Tuning a minibinder against a response regulator receiver protein

The starting design is a 73-residue minibinder that rests two helices and the long loop between them against a response regulator receiver protein from Burkholderiaceae. All structures and binding effects here are predicted by computation, not measured in a lab.

The target sequence: MTSDRHSRRCHPWTERKVQADSSRLHVLVVDDNINAAQALAAYLSFEGMECRLAYGGAEAIRMGTDWNPDVIIMDISMPECNGFQAALALRHDERTSPIAIIAFTALDESEVRRHLTNHEFDGYCQKGQEPAHLTALITRLAQTNGGVSALRS

The starting binder: SSEKFREEMREKLEKLYNLVQKKGSKNDDISRKAFLEYFDNPEDLIKFFLGVPDEELKETAKEIIELMKKYAQ

Predicted structure:
């Protein structure tokens, strides 16, 4: 009924709508927990997305330029280069600033918002939610240019 | 059918994902270097879990792989 609406813990923050160049969304999954990154990427790949992995913020920044994904699923709590630092760096580079970036974290939404200085993230999804909520958020922020099901499912 | 396969597969992938989230990052090991950056399909991503030191994750991965084989004919 009403106790906890699905969208409250996984929803967009901006109106960004990335137009993918291919029939499949390119999604970069960023998490220093290797098992978590692998499991999420397997789920998203089965749903029809093309996924690559980064196991830290520095790697995420590099992949942003080298692979130029449509969406980045960015963990926050990572050693050396955390998700706030990575997102900010991606926004400051013209080549990667258009990428949709989702904060994907165990931190509460208010905690994430307190660390932002600009619109570093386009959406927020708390870890522990059903992964279908993340899939819906991804397709809210990005769409294919002629893909089969990504726009309608 | 294709729809039934997709539903069963989605459920098992969600189970794997949820198990990983519950267990956290406790078993970080050196295998990270051996699995970097070359996973381009769902089967390879799942096979990674056959090598983790967690029986629950291994068994779930085996179930997913068997389901893939059942419907790949």
């Amino acid at each position: 009924m009403t106790s906890d609406r699905h969208s409250r813990r996984c929803h967009p923050w901006t109106e960004r709508k990335v137009q993918a160049d291919s029939s499949r969304l390119h999604v970069l999954v960023v998490d220093d927990n290797i098992n978590a990154a692998q499991a999420l990427a397997a789920y998203l790949s089965f749903e029809g997305m093309e996924c690559r992995l980064a196991y830290g913020g520095a790697e995420a920044i590099r992949m942003g330029t080298d692979w130029n994904p449509d969406v980045i699923i960015m963990d926050i709590s990572m050693p050396e280069c955390n998700g706030f630092q990575a997102a900010l760096a991606l926004r400051h580079d013209e080549r990667t600033s258009p990428i949709a970036i989702i904060a994907f974290t165990a931190l509460d939404e208010s905690e994430v918002r307190r660390h932002l200085t600009n619109h570093e993230f386009d959406g927020y999804c708390q870890k522990g939610q059903e992964p279908a909520h993340l899939t819906a958020l991804i397709t809210r922020l990005a769409q294919t240019n002629g893909g089969v099901s990504a726009l309608r499912s | 059918s294709s729809e039934k396969f997709r539903e069963e597969m989605r459920e098992k992938l969600e189970k794997l994902y949820n198990l990983v989230q519950k267990k956290g990052s406790k078993n970080d090991d050196i295998s990270r270097k051996a699995f970097l950056e070359y996973f381009d399909n769902p089967e390879d991503l799942i096979k990674f879990f056959l090598g983790v030191p967690d029986e629950e994750l291994k068994e779930t991965a085996k179930e997913i792989i068997e389901l893939m084989k059942k419907y790949a004919q």

Along the binder's first helix, F5, R6, M9 and L13 gather around target F46, R10 forms a salt bridge with target E47, and Y17 lies against target L40, F104 and P131. The binder's second helix covers a stretch from target I34 to S45. Below, residues belong to the binder unless marked as the target's, and each variant is compared with the reference, the best design so far.

Does F5Y+N18M weaken the interaction between binder and target? No, the predicted interaction tightens, and this variant becomes the reference. Position 5 leans on target F46 with either ring. M18 reaches target Q129, where asparagine had no lasting contact, and F39 picks up target R52. The longer methionine may be filling a gap, though neither mutation is tested alone.

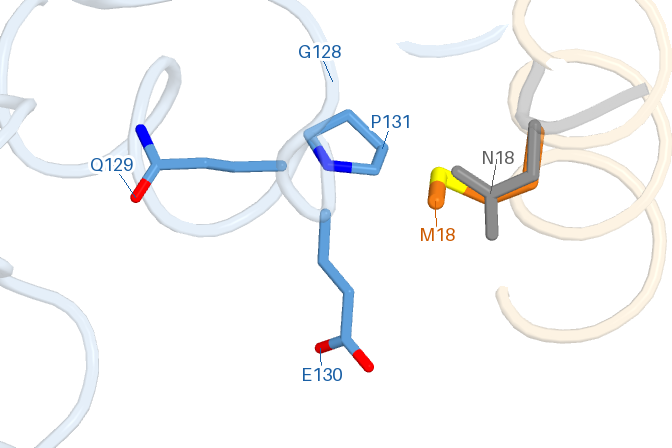
N18M beside target G128, Q129, E130 and P131, with the old side chain gray, the new one orange and the target's residues blue. Here and below, any dashes link polar atoms that lie close in one sampled model; the text counts only contacts that most of the models share.

How does R10N stack up against the reference on binding? Far behind it, in the prediction. R10 lies against target Y43 and pairs with target E47, whereas the variant cannot be placed reliably. Asparagine is probably too short to replace arginine, and it has no charge for the salt bridge.

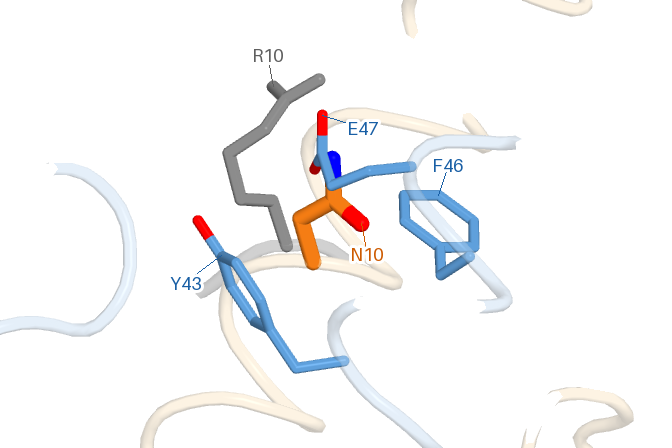
R10N laid onto the earlier pose, near target Y43, F46 and E47.

Is D28I+R32K+F48I an upgrade over the reference for binding? No, it's a large predicted downgrade. All three positions lose touch with target I34. Position 48 also gives up target N35, keeping only target Q38, and I46 leaves target A42. The thinner coverage may explain the drop, but no single mutation can be blamed.

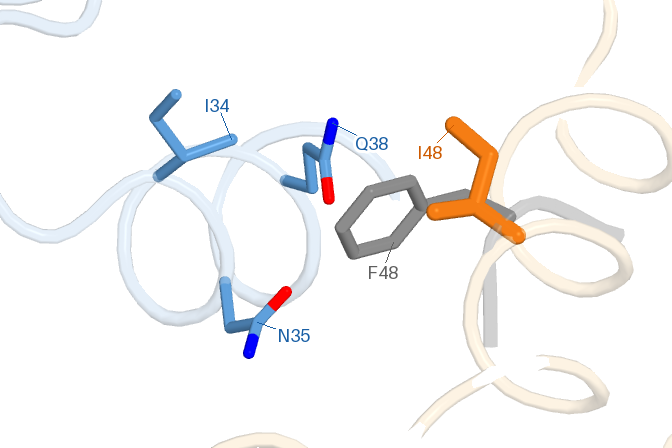
F48I with target I34, N35 and Q38.

Is R32D better, worse or the same as the reference for binding the target? Better, as modelled, so it is carried forward. Aspartate drops the arginine's contact with target I34. Elsewhere, Y38 takes over from F39 against target R52, and D40 no longer sits near the like charge of target E50. The benefit may therefore come indirectly, through a rearranged loop.

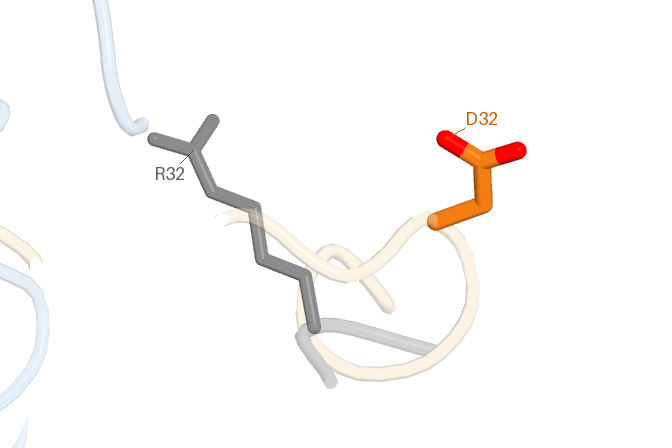
R32D, with the old binder laid onto the new pose and no target residue close enough to draw.

Does S25V+D40K rate as positive, negative or null for affinity? Strongly negative, by prediction. Position 25 goes from grazing target N33 to forming a backbone hydrogen bond with it, while position 40 has no stable contact before or after. These contacts don't explain the loss.

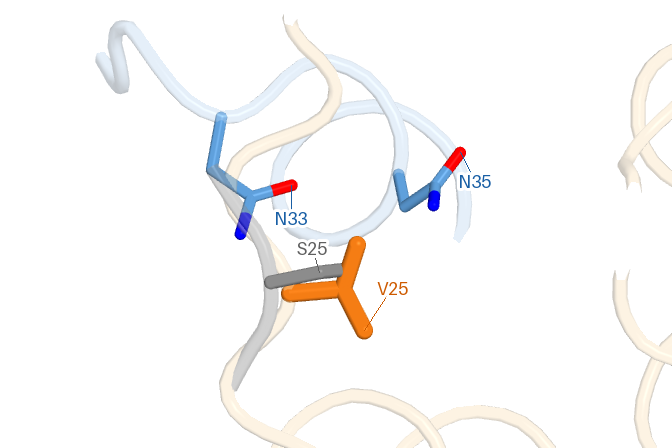
S25V with target N33 and N35.

Does Q21V+S25V+F39I weaken the interaction? Yes, it is predicted to. Position 21 keeps only a faint touch on target G128, and V25 makes a backbone hydrogen bond to target N35. Where F39 rested on target L53, I39 only brushes target C51, suggesting that a branched side chain lacks the ring's reach.

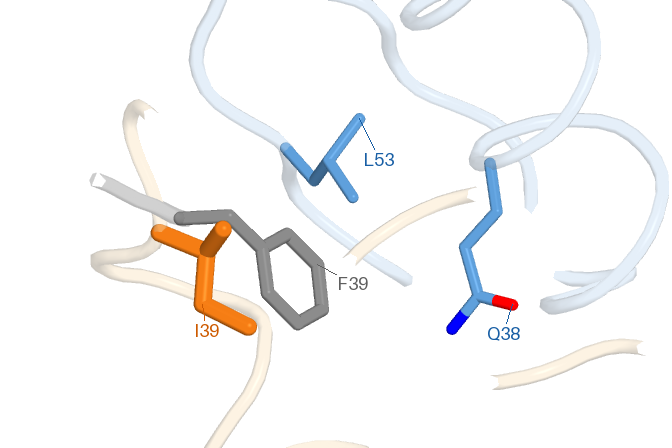
F39I with target Q38 and L53.

How does I30V stack up against the reference? Roughly level in computed binding, and it is not kept. Neither side chain holds a contact with the target, so trimming one carbon plausibly costs little in this pose.

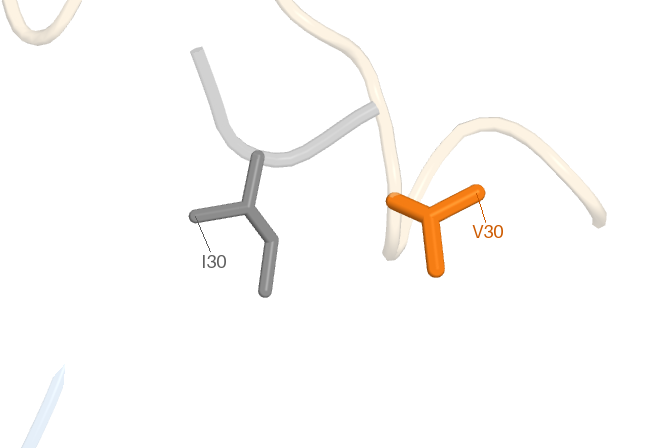
I30V, with the old binder laid onto the new pose and no target residue in range.

Is N27L+F39I an upgrade for binding? No, it's a predicted downgrade. Position 27 trades a light touch on target D32 for packing against target N35, and V20 gains target A39. However, I39 again loses target L53, and Y38 leaves target R52. The new packing apparently fails to make up for losses along that target strand.

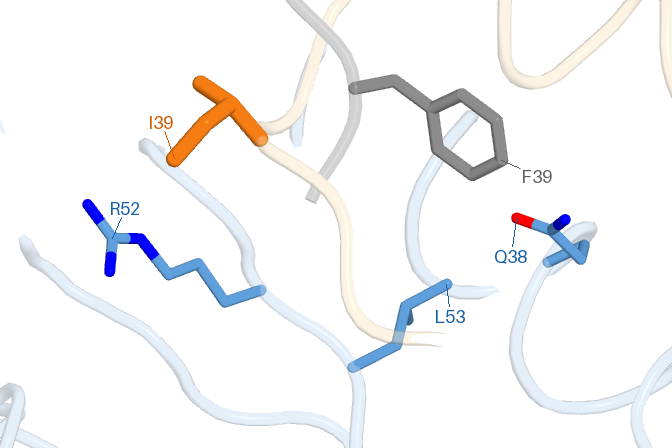
F39I with target Q38, R52 and L53.

Is D29E+F39I better, worse or the same for binding? Worse, the prediction says. Position 29 stays unengaged, and I39 only skims target C51 and L53, although I30 gains target Y55 and F35 gains target M63. Losing the phenylalanine is a recurring suspect, though always in the company of other mutations.

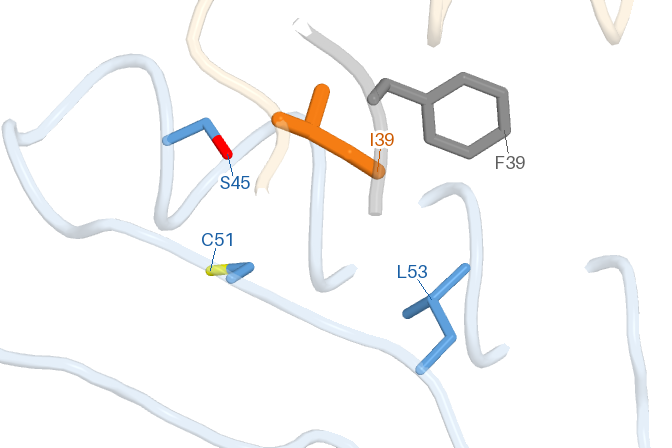
F39I near target S45, C51 and L53, with the old binder laid onto the new pose.

Would R10Q+V20P+A34K be positive, negative or null for affinity? Most likely very negative, with no dependable pose predicted. In the reference, R10 pairs with target E47, V20 meets target N35 and A36, and A34 grazes target Y55. Glutamine removes the charge at position 10, as asparagine did, and proline may also distort the first helix.

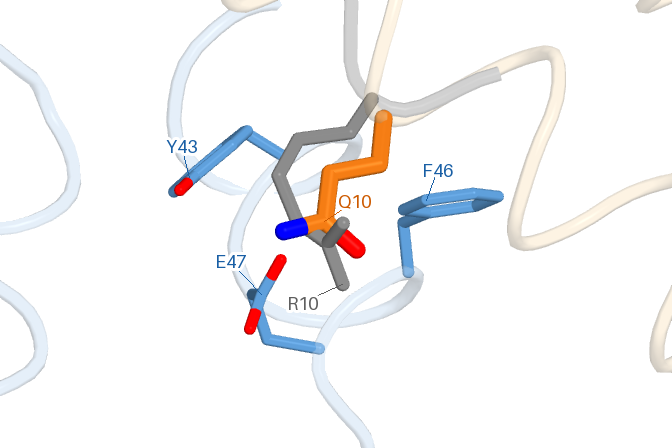
R10Q with target Y43, F46 and E47.

Does M18Q+A34F weaken the interaction? Yes, the modelled interaction is weaker. Methionine's packing against target Q129 gives way to glancing contacts from target G128 to P131, while the larger F34 still only grazes target Y55. This fits a preference for a nonpolar side chain at 18, without isolating it.

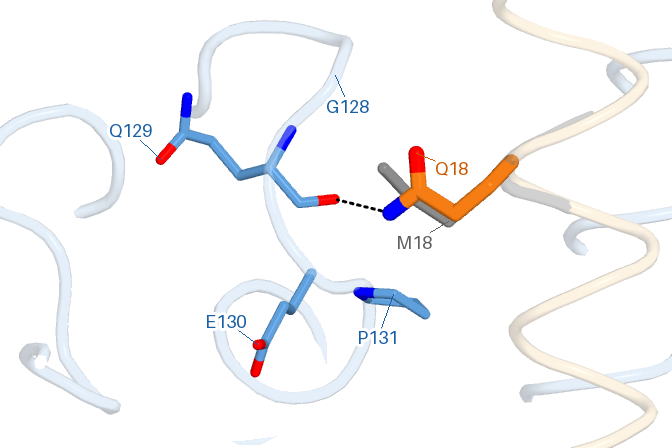
M18Q with target G128, Q129, E130 and P131.

How does N27L+Y38A compare with the reference on binding? It is predicted to fall behind. L27 again settles on target N35 and V20 on target A39, but A38 cannot reach target R52. An aromatic ring offers arginine a broad face to lie against, and losing it may outweigh those gains.

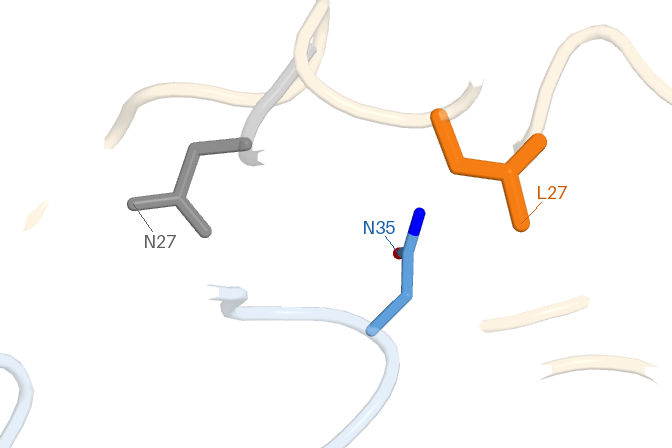
N27L near target N35, with the old binder laid onto the new pose.

Is Q21V+F48L+P53K an upgrade over the reference? Yes, it's an upgrade in predicted binding, and all three mutations are kept. Surprisingly, V21 loses glutamine's faint contacts, L48 leaves target I34 and N35 and only skims target Q38, and position 53 stays off the interface.

The gains lie elsewhere. L16 meets target A39, M18 adds target G128, and D29 forms a backbone hydrogen bond to target N35. In this new reference, N27 also hydrogen bonds to the backbone of target D32 and I34. A smaller residue at 48 may let the loop settle closer, but the earlier variant containing F48I fared badly, so the credit belongs to the combination.

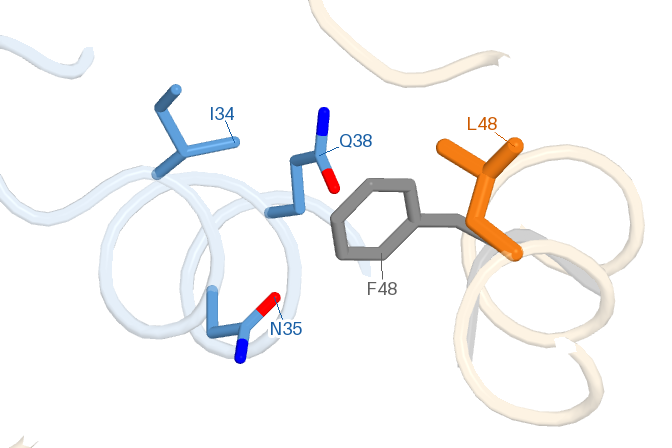
F48L with target I34, N35 and Q38.

Is T60V better, worse or the same for binding? About the same, as computed, so the reference stands. Position 60 sits on the third helix, where neither threonine nor valine engages the target.

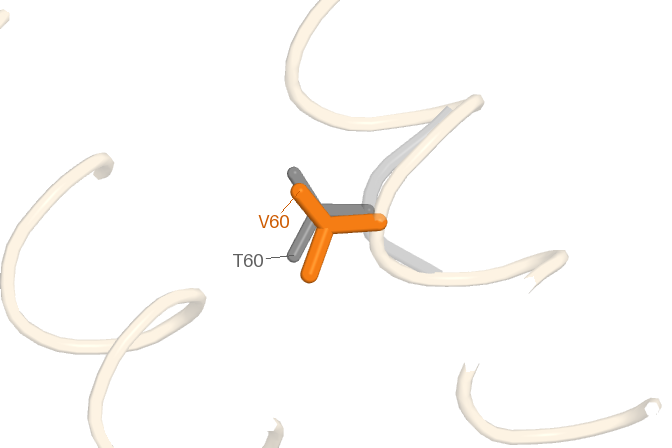
T60V, with no target residue near enough to draw.

Does N27L+F39I+I65L rate as positive, negative or null for affinity? The expected effect is strongly negative. Leucine's side chain cannot make N27's hydrogen bonds, and S25 and D29 lose their backbone bonds to target N33 and N35. F39 spanned target A41, S45, C51 and L53, of which I39 keeps only the last. Position 65 stays out of contact. Although L48 gains packing on target Q38, two loop anchors seem to suffer at once.

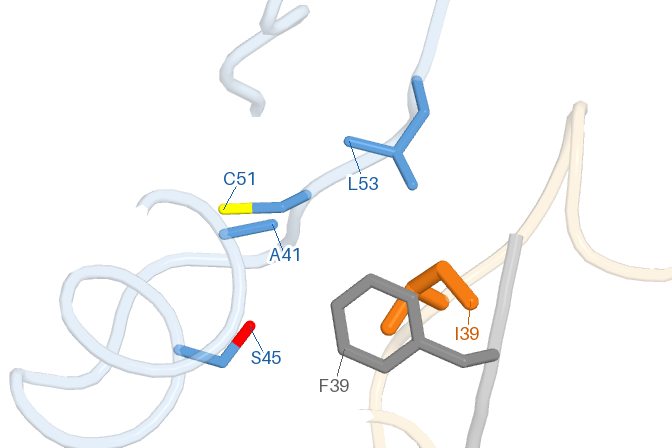
F39I with target A41, S45, C51 and L53.

Does S25V+N27L+I30V weaken the interaction? Yes, the prediction is far weaker. Positions 25, 27 and 29 all lose their hydrogen bonds to the stretch from target D32 to N35. Position 30, which now rests on target I34 in the reference, lets go, and F39 slips off target L53. The loop's contacts appear to depend on one another.

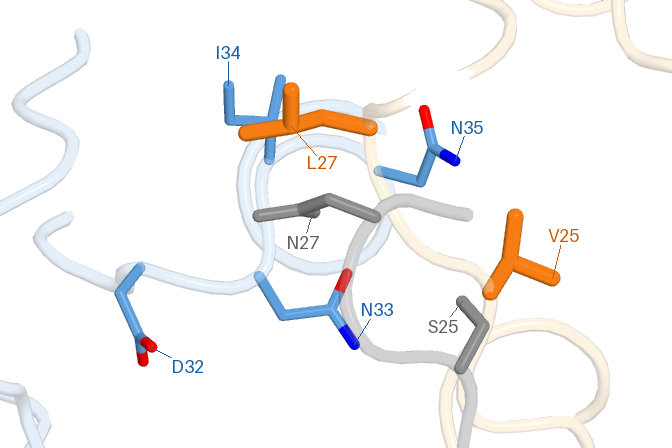
N27L and S25V with target D32, N33, I34 and N35.

How does S1M+K12L+N27L stack up on binding? Behind the reference, as modelled. M1 gains only a faint touch on target F46, and position 12 remains unengaged. L27 merely brushes target N35, and the hydrogen bonds from positions 25, 27 and 29 vanish again. That makes N27L the likeliest cause, though it is never tested alone.

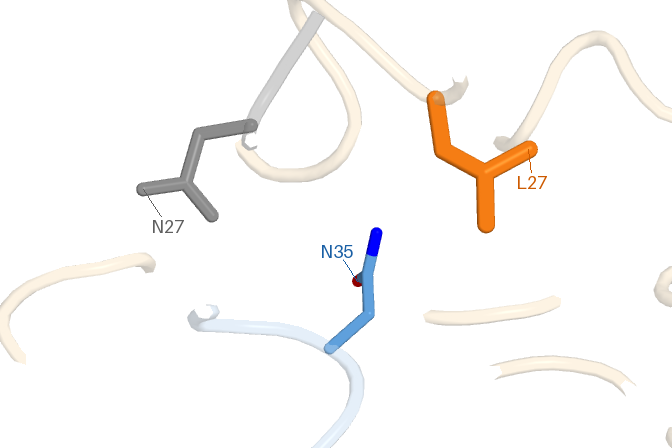
N27L beside target N35, with the old binder laid onto the new pose.

Is F49Y an upgrade for binding? No, it's a predicted downgrade. Tyrosine stays against target N35 and A39 and adds hydrogen bonds to their backbone, but loses the packing on target Q38. A34 gains a backbone hydrogen bond to that glutamine, while N27 loses its hold on target D32 and I34. Accommodating one extra hydroxyl seems to displace more valuable loop contacts.

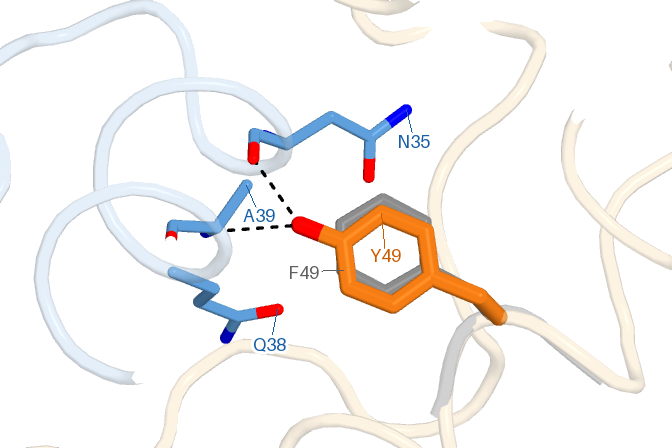
F49Y with target N35, Q38 and A39.

The best design overall carries F5Y+N18M+Q21V+R32D+F48L+P53K. It is predicted to bind far better than the starting design, and its interface is modelled with confidence.

Its sequence: SSEKYREEMREKLEKLYMLVVKKGSKNDDISDKAFLEYFDNPEDLIKLFLGVKDEELKETAKEIIELMKKYAQ

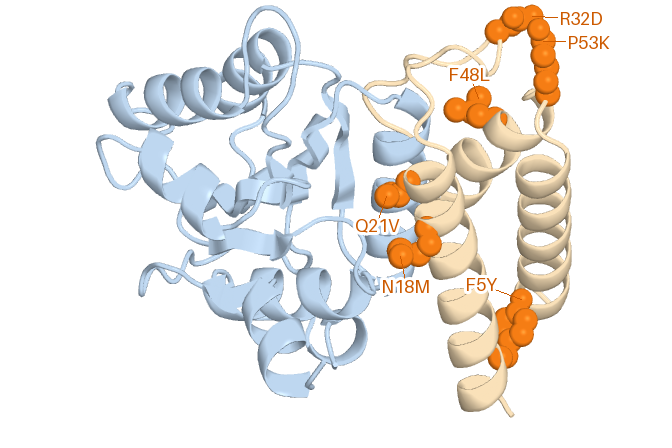
The whole final complex, with the target pale blue, the binder pale orange and the side chains that differ from the start as orange spheres.

So what does this target want from a binder? On the first helix, the predictions favor a long, positive side chain at 10 to pair with target E47, nonpolar M9 and L13 around target F46, and probably methionine at 18 against target G128 and Q129. Y17 also covers a broad patch, though no variant tests it. On the second helix, P42, L45 and I46 cover target A42, and position 49 does better as phenylalanine than as tyrosine.

In the loop, the predictions favor aromatic residues at 38 and 39 along the strand from target C51 to L53, aspartate over arginine at 32, and polar S25, N27 and D29 bonding along target D32 to N35. They argue against removing R10's charge, and every variant containing F39I, N27L or S25V falls behind. Above all, they warn against adding a local contact at the expense of the loop's hydrogen bonds.